Designing an antibody Fv against Streptomyces holo-ACP synthase

An arginine on a helix near the start of Streptomyces holo-ACP synthase is the landmark of this site, and both chains of the starting antibody reach it. Every structure and outcome here is computed, with designs judged at their predicted interface, and nothing is measured.

The target sequence is: MTQPLIGVDVVPLSRVRELTAPGAGPLLGRYLSAAELIASRTPDGAADEAGIAGRLAAKEAVFKLFGAVRRPVPWRGIEVLRGPGGRPGVRLSGKGAELARHAGLGPIDVSISHDAGFAIAVAAASTSHDRTASAPPNGAASGRS

The starting design is: VH: EVQLEQSGAELMKPGASVKISCKATGYTFTDYAMEWIKQRPGHSLEWIGEIYPENGAGYYNEKVKGKVTFTADASSNTAYMQLSSLTSEDSAVYYCARRQAGILYWGQGTTLTVSS VL: DIELTQSPATLSVTPGDSVSLSCRASQSVDTILHWYQQKSHESPRLLIKYATTLESGIPSRFSGSGSGTDFTLSINSVETEDFGVYFCQQSDFRTLTFGGGTKLDIK

Binder residues are marked HC (heavy chain) or LC (light chain), and unmarked residues belong to the target. Numbering runs sequentially along each chain, without an antibody scheme.

The arginine is R15. HC Y52 rests against it, while LC F93 lies among V11, R15, Y31, L56 and W75. Nearby, LC R94 pairs with the acidic D9 and E60. Each variant is made from the running best and compared with it, beginning with the starting design.

What happens with HC E54D, in CDR-H2? The edit is predicted to be harmless, ranking about the same. Glutamate forms a salt bridge with R17, and aspartate, one carbon shorter, forms it too. Either length of acid apparently reaches this helical arginine. The running best stays as it is.

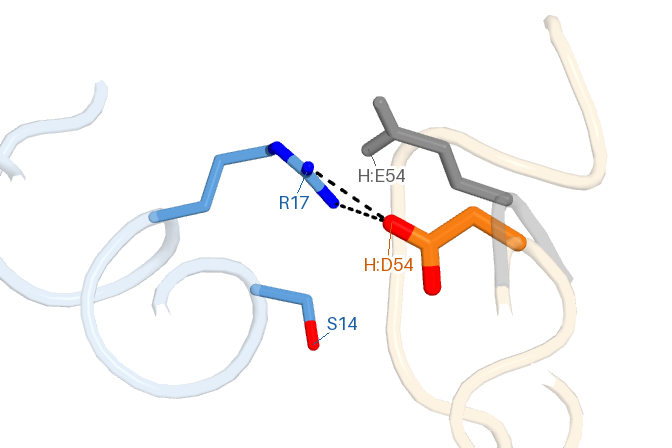
HC E54D is shown beside target S14 and R17, with the old side chain gray, the new one orange and target residues blue. Each close-up shows one of several predicted models, with close polar atoms joined by dashes; some don't hold up in repeat predictions, and the text doesn't count them.

What about HC R99L and HC G102Q in CDR-H3, together with LC D30N in CDR-L1? This variant ranks far lower and is dropped. Beforehand, HC R99 forms a salt bridge with E18, though it sits near the like charge of R15. LC D30 pairs with R76, and HC G102 only grazes E18 and L27. Afterward, the binder cannot be placed reliably. Lost charge pairs or crowding at the former glycine could be responsible, but the edits cannot be separated.

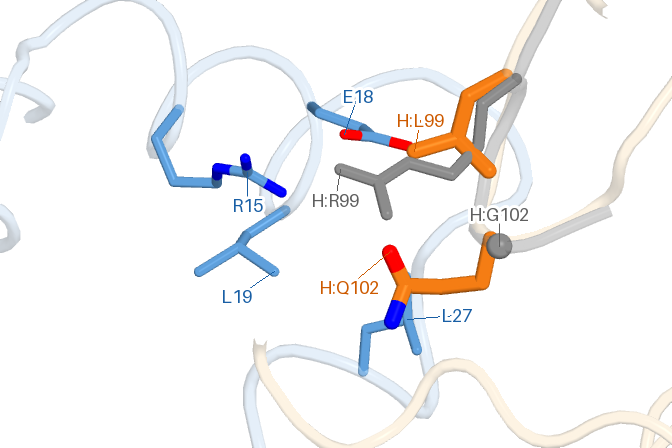
HC G102Q and HC R99L are overlaid on the earlier pose, near target R15, E18, L19 and L27.

How does LC Q27W, in CDR-L1, fare? It is expected to be a much stronger binder. Glutamine touches P72, whereas tryptophan spans P72 and K95. Elsewhere, framework residue LC I2 now meets P72, and LC D92 gains a hydrogen bond to W75. A broad aromatic face suits a proline ring and the hydrocarbon stretch of a lysine, and it may help seat the neighboring residues. This variant becomes the running best.

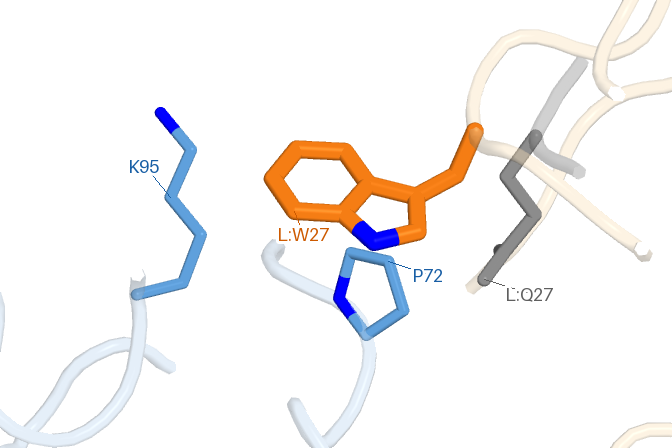
LC Q27W is shown with target P72 and K95.

What does LC D92S do in CDR-L3? The predicted effect is strongly negative. Aspartate makes a salt bridge with R30 along with its hydrogen bond to W75. With serine, the model finds no dependable binding arrangement. A short, neutral hydroxyl probably cannot replace a carboxylate serving both partners, and the aspartate stays.

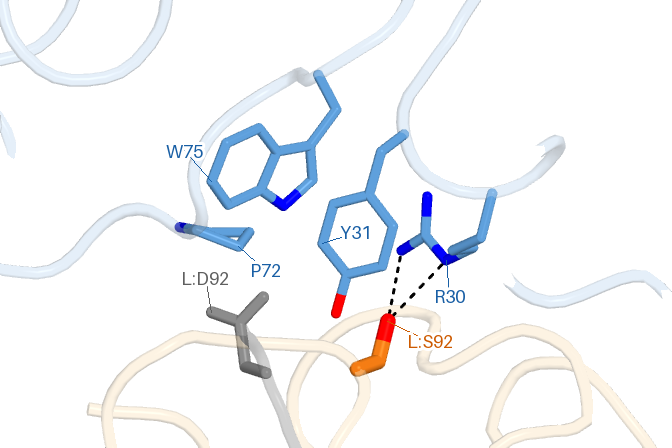
LC D92S is shown among target R30, Y31, P72 and W75.

And LC W27L, back in CDR-L1? It ranks much lower. Leucine holds on to P72 but loses K95, and the contacts of LC I2 with P72 and LC D92 with W75 disappear as well. Since leucine is also hydrophobic, the size and flatness of tryptophan seem to matter. The running best keeps it.

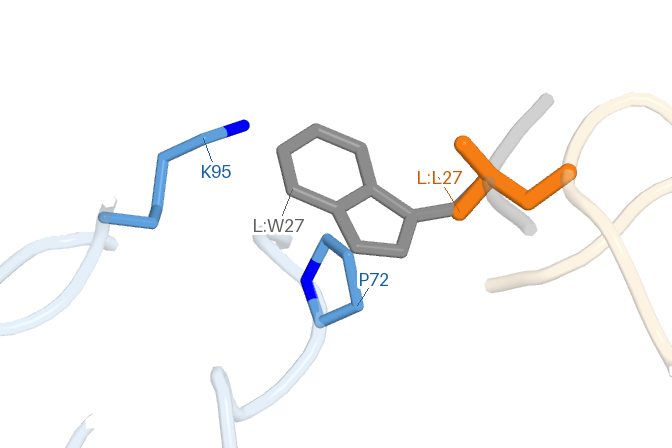
LC W27L is shown next to target P72 and K95.

Where does HC A101L, in CDR-H3, leave the design? The edit is predicted to be helpful. In the running best, alanine touches A24 and makes a backbone hydrogen bond to E18. Leucine keeps both and also reaches G23, plausibly covering more of a surface whose small residues leave room for it.

Other contacts move too. HC E50 gains a salt bridge with R15, LC W27 reaches P74, and LC F93 meets V16. Meanwhile HC Y52 leaves P12, and HC N55 and HC A57 leave F118. The benefit may therefore extend beyond the leucine's own contacts. It is carried into the new running best.

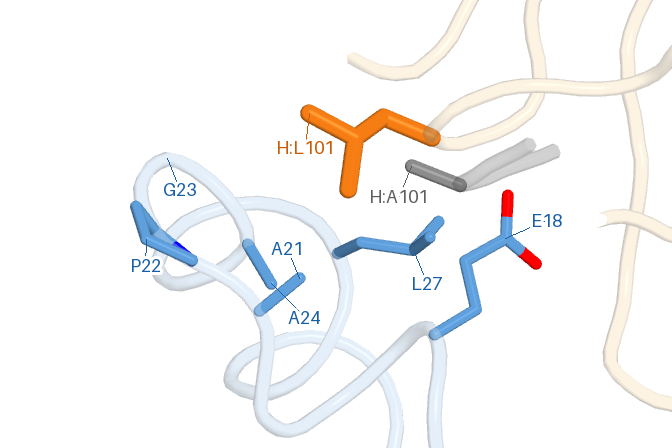
HC A101L is shown with target E18, P22, G23, A24 and L27.

What follows from LC R94Y, in CDR-L3? The variant is expected to bind far more weakly. Arginine forms salt bridges with D9 and E60, lies against E60 and donates a hydrogen bond to the V10 backbone. With tyrosine, the placement of the binder becomes uncertain. A stiff, neutral ring is presumably a poor partner for these acids, and the edit is discarded.

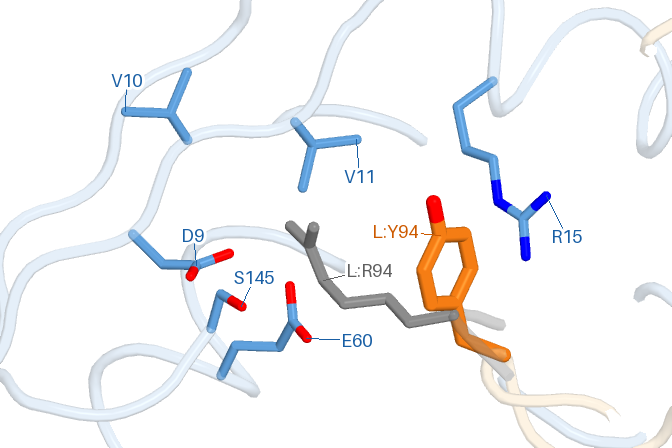
LC R94Y is overlaid on the earlier pose, near target D9, V10, R15 and E60.

Suppose HC Y52D in CDR-H2 comes with LC F93Y and LC R94E in CDR-L3? Together they are predicted to be very harmful. In the running best, HC Y52 leans on S14 and R15, LC F93 sits in its largely hydrophobic pocket, and LC R94 pairs with the acids. The variant yields no trustworthy complex. It removes one ring, adds a hydroxyl to another and puts a negative charge where D9 and E60 would likely repel it. No single edit can be assigned the loss, and none is kept.

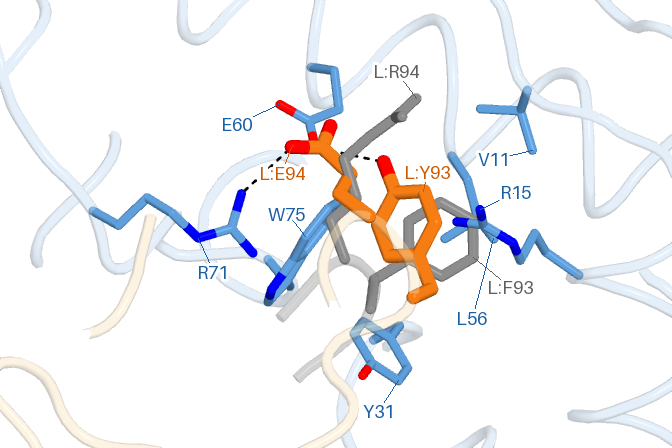
LC F93Y and LC R94E are shown with target V11, R15, Y31, L56, E60 and W75.

What of LC R94A alone? It ranks far below the running best and is set aside. Alanine can supply neither the salt bridges to D9 and E60 nor the side-chain hydrogen bond to V10, and no clear pose emerges. Because alanine is too small to crowd anything, the result suggests that the arginine's interactions themselves matter.

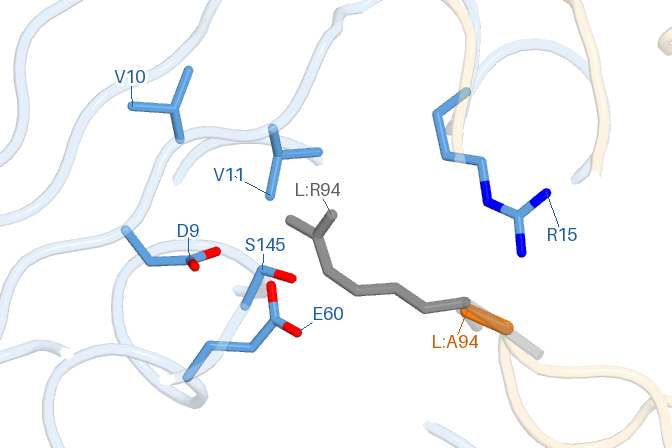
LC R94A is overlaid on the earlier pose, beside target D9, V10, R15 and E60.

How does LC R94K compare? The predicted effect is about neutral. Lysine preserves the salt bridges with D9 and E60. It gives up the hydrogen bond to V10, but lies along R15 and makes a backbone hydrogen bond to it. The backbone hydrogen bonds from HC L101 to E18 and from LC F93 to R15 are lost. A long, positively charged side chain appears to be the main requirement. With no clear gain, the running best retains arginine.

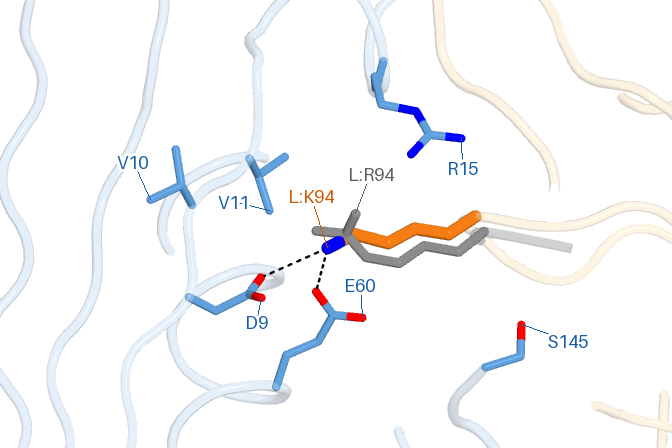
LC R94K is shown with target D9, V10, R15 and E60.

And LC R94F? A much weaker binder is expected. Phenylalanine rests against R15, without the arginine's links to D9, V10 and E60. The pose shifts, and HC L101 loses touch with G23. Nonpolar contact seems unable to make up for the missing charge, so arginine stays again.

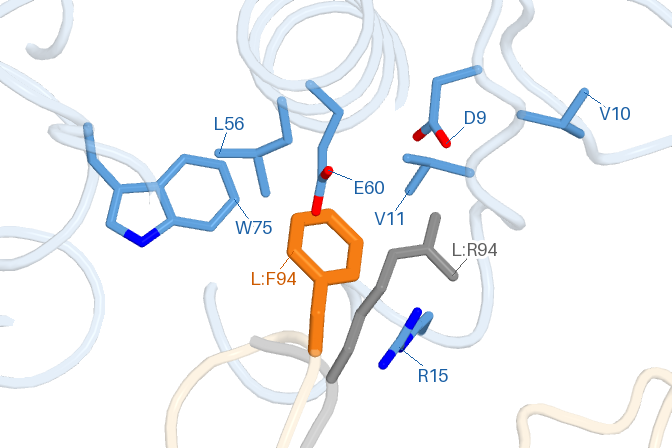
LC R94F is shown among target D9, V10, R15, L56, E60 and W75.

What comes of combining HC N55V in CDR-H2, HC R99W in CDR-H3 and LC F93E in CDR-L3? The variant ranks far lower and is not kept. Before the edits, HC N55 hydrogen bonds to S14, HC R99 pairs with E18, and LC F93 nestles among V11, R15, V16, Y31, L56 and W75. After them, the model cannot settle on a complex. Burying an acid in that pocket should be costly, but the polar partners of S14 and E18 vanish too, so the cause remains unresolved.

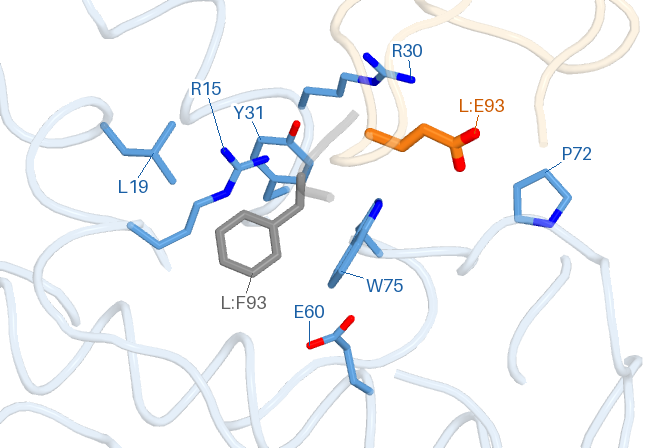
LC F93E is overlaid on the earlier pose, near target R15, L19, Y31, E60 and W75.

What about HC G58T in CDR-H2, LC I32V in CDR-L1 and LC S91Y in CDR-L3? The predicted effect is positive. HC position 58 has no consistent target contact as either residue. LC V32 keeps the isoleucine's contacts with P26 and L27 and adds R30. LC Y91 makes the same backbone hydrogen bond to R30 as serine did, while HC L101 trades contact with G23 for closer contact with E18. These modest changes do not clearly explain the gain or single out an edit. All three enter the running best.

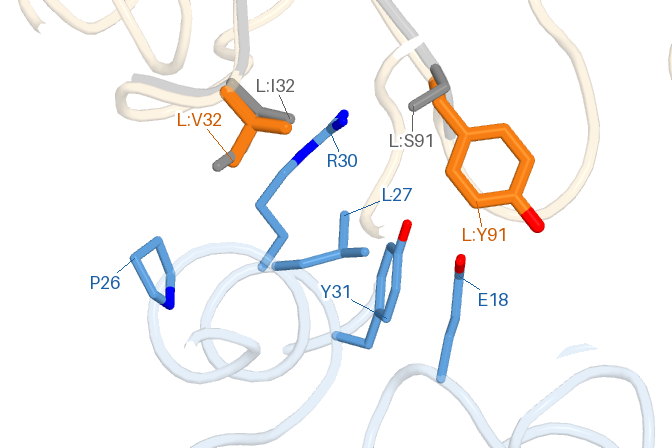
LC I32V and LC S91Y are shown with target E18, P26, L27, R30 and Y31.

How does LC W27L fare in this new setting? It is predicted to be harmful, though less so than before. Tryptophan now covers P72, P74 and K95, while leucine reaches only P72. The smaller side chain again seems unable to span the patch, and tryptophan stays.

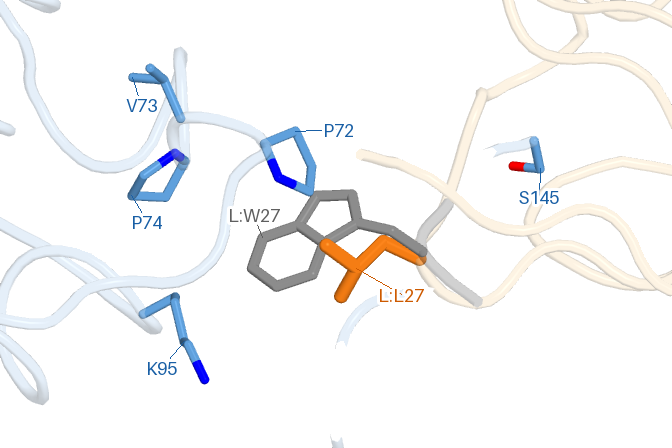
LC W27L is shown with target P72, V73, P74 and K95.

The overall best carries HC G58T, HC A101L, LC Q27W, LC I32V and LC S91Y. It ranks far higher than the start, and its interface is predicted with confidence.

The final design is: VH: EVQLEQSGAELMKPGASVKISCKATGYTFTDYAMEWIKQRPGHSLEWIGEIYPENGATYYNEKVKGKVTFTADASSNTAYMQLSSLTSEDSAVYYCARRQLGILYWGQGTTLTVSS VL: DIELTQSPATLSVTPGDSVSLSCRASWSVDTVLHWYQQKSHESPRLLIKYATTLESGIPSRFSGSGSGTDFTLSINSVETEDFGVYFCQQYDFRTLTFGGGTKLDIK

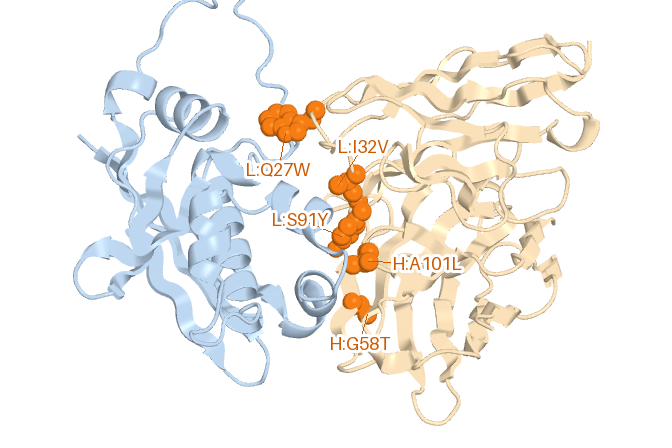
The whole final complex is shown with the target pale blue, the binder pale orange and the side chains that differ from the start as orange spheres.

So what does this target want from a binder? The predictions favor a long, positive side chain at LC 94, either arginine or lysine, facing D9 and E60, although only the E60 salt bridge persists in the final model. They favor aspartate at LC 92 for R30 and W75, tryptophan at LC 27 across P72, P74 and K95, and leucine over alanine at HC 101 beside A24. Either acid serves at HC 54 opposite R17.

The final model also has LC F93 in the hydrophobic pocket, HC E50 and HC Y52 against R15, HC R99 paired with E18, and LC D30 paired with R76. These look worth preserving, but none is tested alone. The predictions argue against neutral residues at LC 94, serine at LC 92, smaller side chains at LC 27, and stripping away several established contacts at once.